Minibinder mutations against an HTH LytTR-type domain-containing protein from Salinivirgaceae

Target sequence, possibly a single domain of the protein: MAKDNKLGSLKMRCEYNQISVPFETIMYIESNKEYVTVHTPREKIVCNTPLRLLLYELPQNLFIQTHRNYVVAISQIEALEPSRITLINKEKVPLSKSFRKPLIDTLMEMGVIDRGF

Starting binder: QKNPIIDPKEESRKLLKELKEKAKEFVEARRKAKEEGKKEWEDEEADRAREKFLVAFYNYDSFRAQNGVEESEEEKKERKKAMRAYFGVRIQ

Here is the predicted structure of the unmutated complex.
Amino acid sequence: MAKDNKLGSLKMRCEYNQISVPFETIMYIESNKEYVTVHTPREKIVCNTPLRLLLYELPQNLFIQTHRNYVVAISQIEALEPSRITLINKEKVPLSKSFRKPLIDTLMEMGVIDRGF
Amino acid sequence: QKNPIIDPKEESRKLLKELKEKAKEFVEARRKAKEEGKKEWEDEEADRAREKFLVAFYNYDSFRAQNGVEESEEEKKERKKAMRAYFGVRIQ
């Protein structure tokens, strides 16, 4: 069975439009109650939908939650500190206490890192 | 495209081989971009190699999940080595 080599896209309904964002362009997603901001290298896409609904659409082998209000593309991680993550573009996102161990365990199992803190 | 007789373990090994190849290609492309004073996202070849690696990882991981294929200990070591070659995540 031949495999598609495409990663797919995050599909969101945003007011009047359905917006599709290729997974490989997403650096991280930030939540503020009823809104998310999808950060890409070219633009920031704001959509009035809760993060919890988007979590069902995000492949768990490409994205990982770091904070109740943040999800990061694993491919964009440059450095880990106990309370924050530095991305390749040097932006920083929070890593909250309750997400720390699950994130470290997942990244070690994937082979992204070889040790925790 | 389709093969009526597909051994999931054999297909998984082929996808793992592709993942390893794409990791090597990305590492080389990143090295060349750095020699030219470019960041990897500024170089078309490195950026394309990055995307190909991510696709290879996605294909390997998703195929195993969909078909219930477990990695041998050796395959796990090979996958982690490829991931480490691609990822340069620092722990601070």

All structures and binding changes described here were computed, and none was observed in an experiment.

1. The first mutant combined E51R and I91F. Glu51, in helix 2, sat near the target's like-charged Glu24, while Ile91, in the tail, touched target Leu80, Ile113, Arg115 and Phe117. Applied to this binder, the pair was predicted to benefit binding and became the running best. The binder shifted, Arg51 lay against target Glu24, and Phe91 reached further hydrophobic target residues, including Ile77, Leu107 and Val112. Relieved repulsion and fuller packing were both plausible causes.

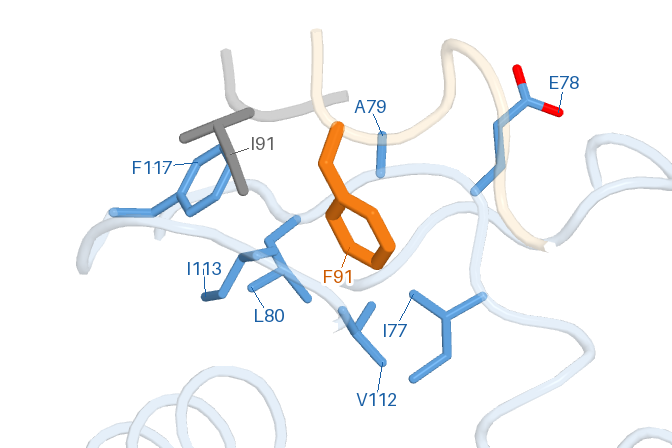
I91F by target Ile77, Leu80, Ile113 and Phe117, with the old binder laid onto the new pose, the old side chain gray, the new orange and target residues blue. These views use one predicted model apiece and draw its polar contacts as dashes; only those that persist from model to model count as bonds in the text.

2. E40S, Y58F and R90K came together. Glu40 grazed target Ile88, Tyr58 in helix 2 lay on target Leu7, Pro59 and Leu62, and Arg90 hydrogen-bonded to the target backbone at Ser75 and Ile77. The set weakened predicted affinity and was dropped. Ser40 made no lasting contact, Phe58 lost target Pro59, and Lys90 paired through its backbone with target Glu78 and Leu80 instead. Either of the latter changes could have contributed.

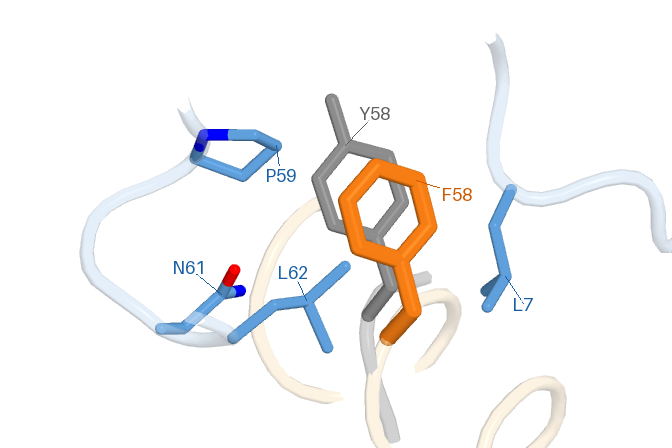
Y58F beside target Leu7, Pro59, Asn61 and Leu62.

3. K22R altered a residue with no lasting target contact, alongside R84K and Y86F in helix 3. Arg84 hydrogen-bonded to the backbone of target Val112, and Tyr86 rested on target Ser75. Placed in the running best, these mutations seemed favorable to predicted binding, and all were kept. Lys84 formed a salt bridge with target Asp114, Phe86 stayed on Ser75, and Arg22 remained uninvolved. The new charge pair may have helped, although it was not tested alone.

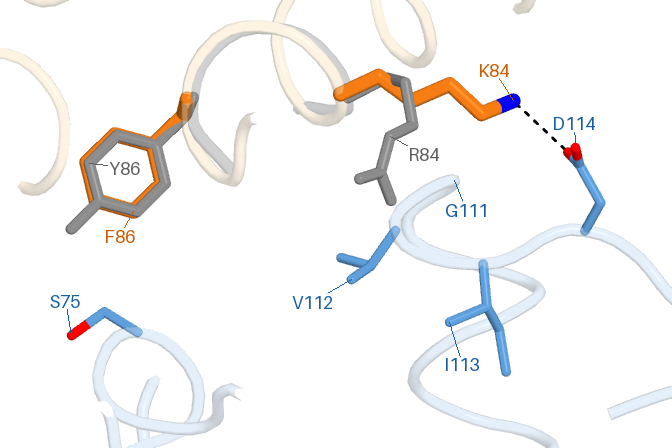
R84K and Y86F near target Ser75, Val112 and Asp114.

4. V55L was paired with K84F. Val55, in helix 2, touched target Asn5, Lys6 and Leu7, while Lys84 held the bridge to target Asp114. Against the target, the pair made for a worse predicted binder and was discarded. Leu55 kept the same neighbors, and Phe84 lay against target Ile113 and Asp114. An aromatic ring probably suited that acidic neighbor less well than lysine, though the bulkier leucine could also have mattered.

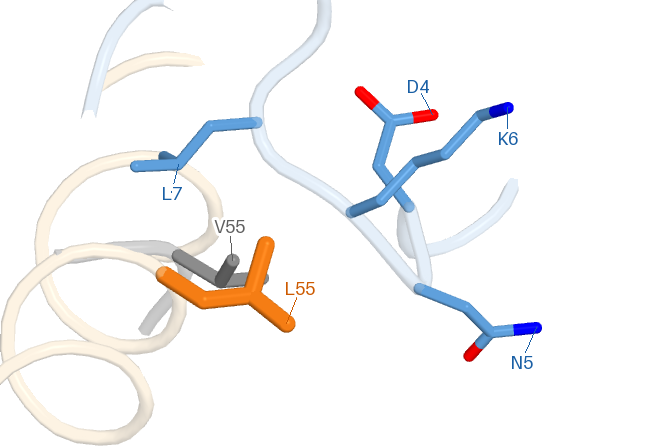
V55L beside target Asn5, Lys6 and Leu7.

5. V55A shortened the side chain facing target Asn5, Lys6 and Leu7, and F87N replaced a tail residue resting on target Ile74, Ser75 and Val112. The combination was predicted to be detrimental to binding and was not kept. Ala55 lost target Lys6, while Asn87 took over the hydrogen bonds that binder Arg90 had made to the target backbone at Ser75 and Ile77. Hydrophobic packing was apparently given up for little net polar gain.

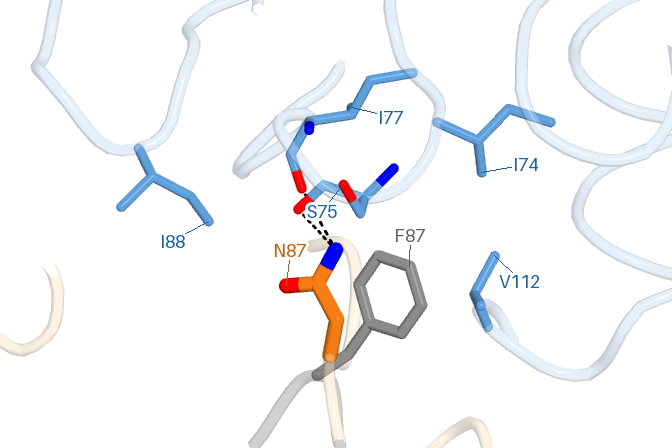
F87N among target Ile74, Ser75, Ile77 and Val112.

6. R79G and K80G removed adjacent side chains in helix 3. Arg79 hydrogen-bonded to the backbone of target Glu109 and Met110, and Lys80 touched target Gly111. Predicted affinity weakened sharply, so the running best stood. Gly79 lost contact and Gly80 only brushed the target. Arginine had likely satisfied exposed carbonyls at the end of a target helix, and consecutive glycines may also have loosened the binder's own helix.

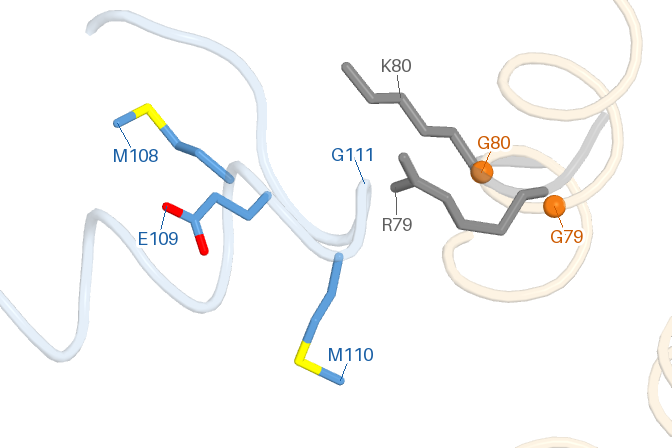
R79G and K80G opposite target Glu109, Met110 and Gly111.

7. D61Q came with R79L. Binder Asp61, in helix 2, hydrogen-bonded to target Asn61, and Arg79 engaged the target backbone at Glu109 and Met110. In the model, the pair seemed strongly unfavorable to binding and was rejected. Gln61 scarcely reached its partner, and Leu79 made no lasting contact. Leucine suits helices but has no side-chain hydrogen-bond donor, so lost polar contacts were the likelier explanation here.

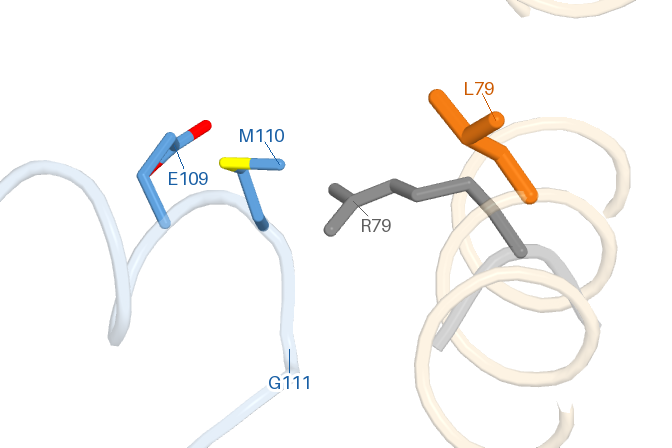
R79L opposite target Glu109, Met110 and Gly111.

8. F86Y restored the tyrosine beside target Ser75, while F91A removed the ring lying among target Ile77, Leu80, Leu107, Val112, Ile113 and Phe117. They made for a much worse predicted binder and were dropped. Tyr86 still touched Ser75, but Ala91 only skimmed target Glu78. Vacating the hydrophobic patch probably accounted for most of the loss.

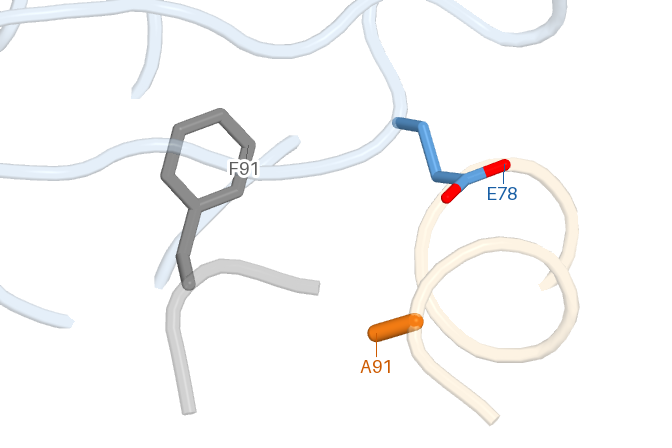
F91A near target Glu78, with the old binder laid onto the new pose.

9. W41Y changed a loop residue touching target Ile88 and Asn89, and R79E reversed the charge facing the target backbone at Glu109 and Met110. Applied together, they were predicted to be highly detrimental to binding, and neither was kept. Tyr41 preserved the tryptophan's contacts, whereas Glu79 held none. A carboxylate cannot donate hydrogen bonds to carbonyls and may have been repelled by target Glu109.

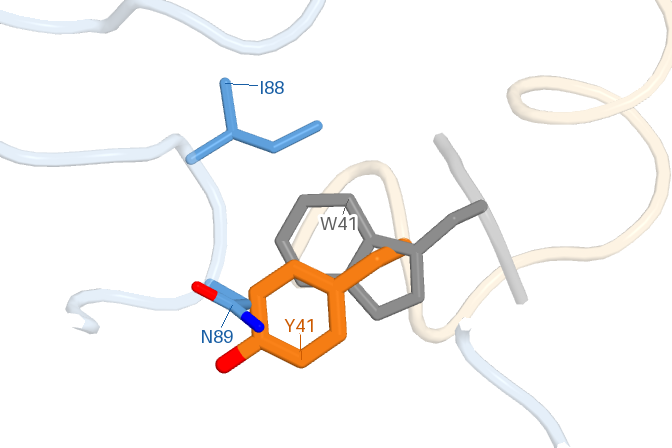
W41Y beside target Ile88 and Asn89.

10. This mutant carried R50K, S62G and F87D. In helix 2, Arg50 hydrogen-bonded to the backbone of target Glu24 and Ser62 to target Asn61, while Phe87 covered target Ile74, Ser75 and Val112. Computed affinity fell steeply, and the mutant was set aside. The binder moved, leaving Lys50 with glancing contacts and Gly62 and Asp87 with no lasting ones. Like asparagine before it, aspartate at 87 probably suited this largely nonpolar surface poorly, though the mutations were not separated.

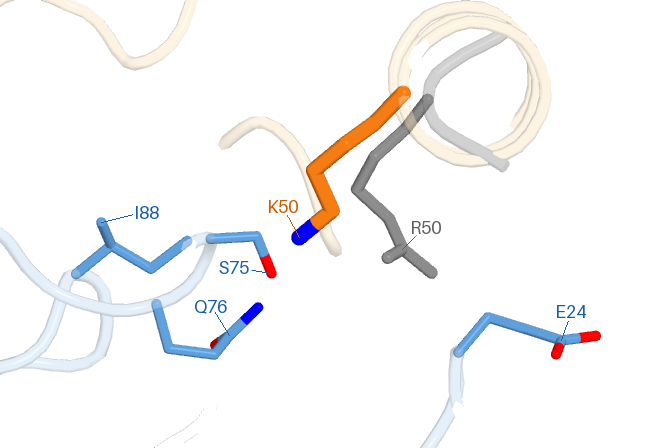
R50K near target Glu24, Ser75, Gln76 and Ile88.

11. R51N, F57G and R79F replaced the arginine against target Glu24, the helix 2 ring on target Asn61, Leu62 and Met110, and the arginine bonded to target Glu109 and Met110. The set seemed very unfavorable to predicted binding and was discarded. The model could not place this mutant reliably, so no new contacts could explain the result. Removing several anchors at once may have been too much.

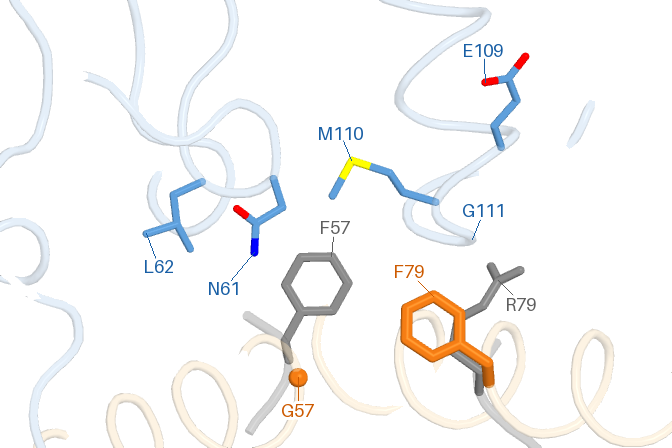
F57G and R79F with target Asn61, Leu62, Glu109 and Met110.

12. Y58F returned, now with R79Q. Tyr58 touched target Leu7, Pro59, Asn61 and Leu62, and Arg79 still bonded to the target backbone. The pair made for a worse predicted binder, leaving the running best unchanged. Phe58 lost target Asn61, and Gln79 only grazed target Met110. Glutamine can donate hydrogen bonds, but presumably lacked arginine's reach and charge.

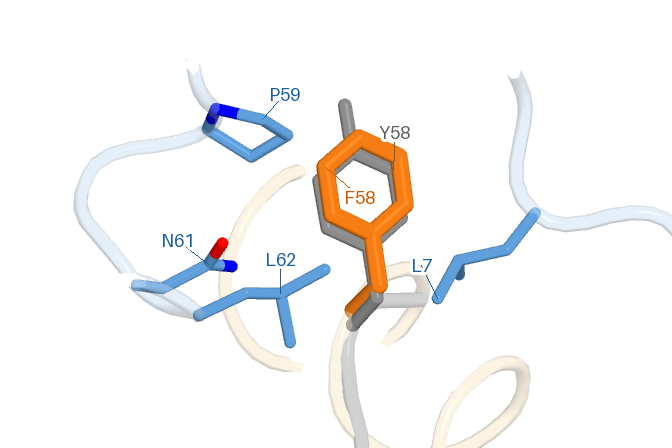
Y58F with target Leu7, Pro59, Asn61 and Leu62.

13. Y58H was combined with M83N. Tyr58 lay on target Leu7, Pro59, Asn61 and Leu62, and Met83, in helix 3, on target Met110. The mutations were predicted to benefit binding, and this mutant became the running best. His58 kept Leu7 and Pro59 and hydrogen-bonded to target Asn61, which phenylalanine's ring could not do. Asn83 bonded to the backbone of target Met110. These bonds may have outweighed those lost from binder Ser62 and Arg79, along with the Lys84 salt bridge.

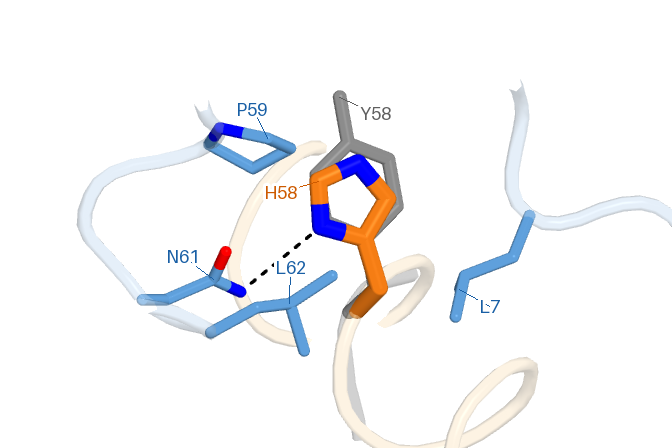
Y58H beside target Leu7, Pro59, Asn61 and Leu62.

14. E18I in helix 1 and K38L in the following loop replaced charged residues without lasting target contacts. They left predicted affinity about as it was and were not adopted. Neither hydrophobic replacement found a target surface to cover.

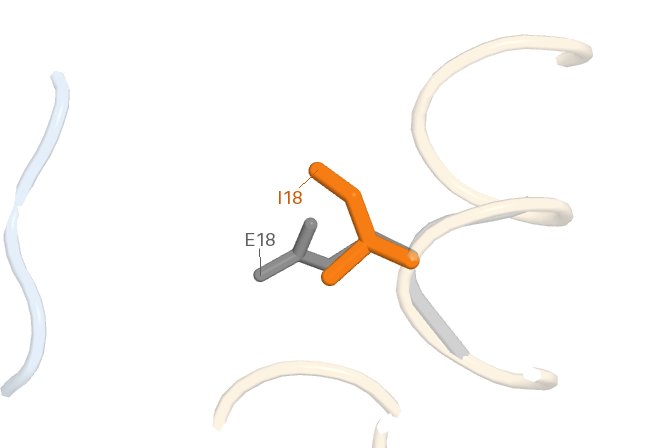
E18I, with no target residue close enough to draw.

15. K52L and Q66E changed helix 2 residues that did not engage the target. They seemed inconsequential for predicted binding and were not kept. Both replacements also lacked contacts, suggesting that these positions faced away from the interface.

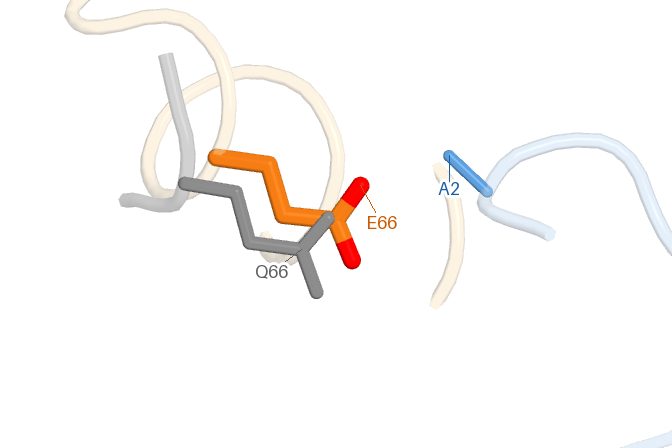
Q66E with target Ala2.

16. N3D, near the binder's N-terminus, and E21A, in helix 1, altered residues with no stable target partner. They made for an essentially unchanged predicted binder and were left out. Neither new residue gained a partner.

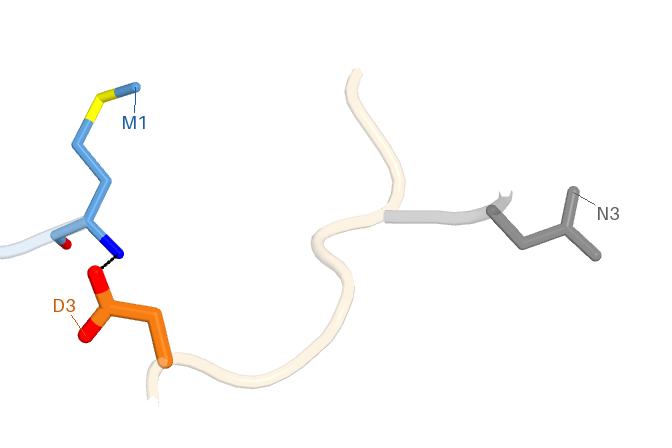
N3D near target Met1, with the old binder laid onto the new pose.

17. K14R and E35K changed helix 1 residues outside the interface. They were predicted to be roughly neutral for binding and were not retained. The added positive charge formed no lasting contact.

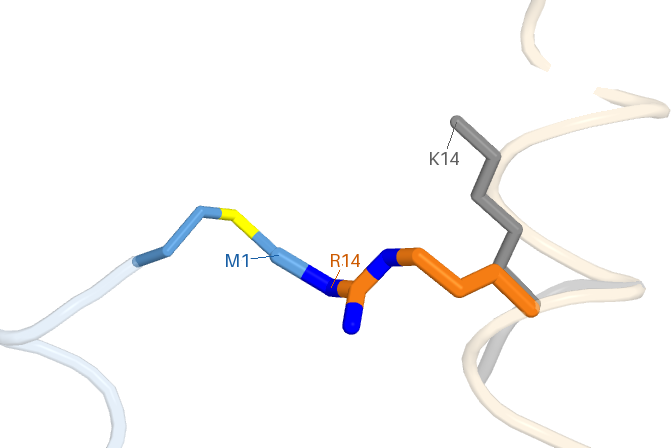
K14R with target Met1.

18. E36K in helix 1 and K81A in helix 3 replaced residues with no persistent target contact. Computed affinity stayed much the same, as did the running best. Both positions remained unengaged, which probably explained the tolerance.

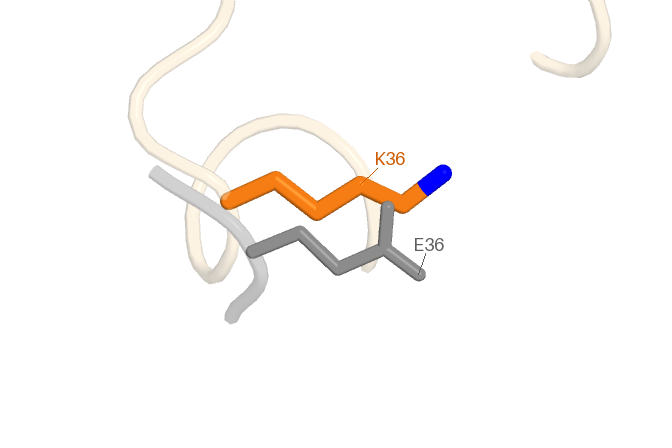
E36K, with no target residue near enough to show.

The overall best was mutant 13, carrying K22R, E51R, Y58H, M83N, R84K, Y86F and I91F. It was predicted to bind far better than the starting design, with a confidently modelled interface.

Final binder: QKNPIIDPKEESRKLLKELKERAKEFVEARRKAKEEGKKEWEDEEADRARRKFLVAFHNYDSFRAQNGVEESEEEKKERKKANKAFFGVRFQ

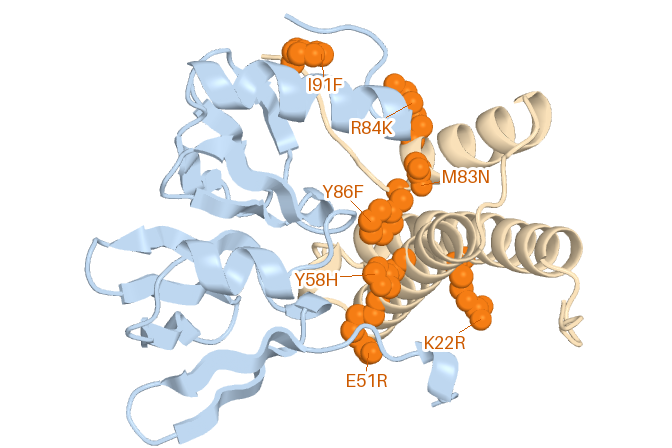
The final complex, with the target pale blue, the binder pale orange and side chains differing from the start as orange spheres.

The predictions favored an interface carried by the binder's helices 2 and 3 and its tail, although no mutation was tested alone. The tail did best with large hydrophobic side chains: Phe87 on target Ile74 and Val112, and Phe91 among target Leu80, Ile113 and Phe117. Binder Val89 added packing, while Arg90 and Gln92 paired with the backbone of the target strand at Glu78 and Leu80.

On helix 2, the favored arrangement put Arg51 by target Glu24, Val55 against target Leu7, Phe57 on target Leu62 and Met110, and the hydrogen-bonding His58 and Asp61 at target Asn61. On helix 3, it placed the donors Arg79 and Asn83 against the target backbone at Glu109 and Met110, with Arg79 also forming a salt bridge to Glu109.

The predictions argued most consistently against replacing binder Arg79, since every mutant that did so fared worse. They also disfavored polar residues at binder position 87, alanine at 91 and phenylalanine at 58, and showed little to gain from changing only residues outside the interface.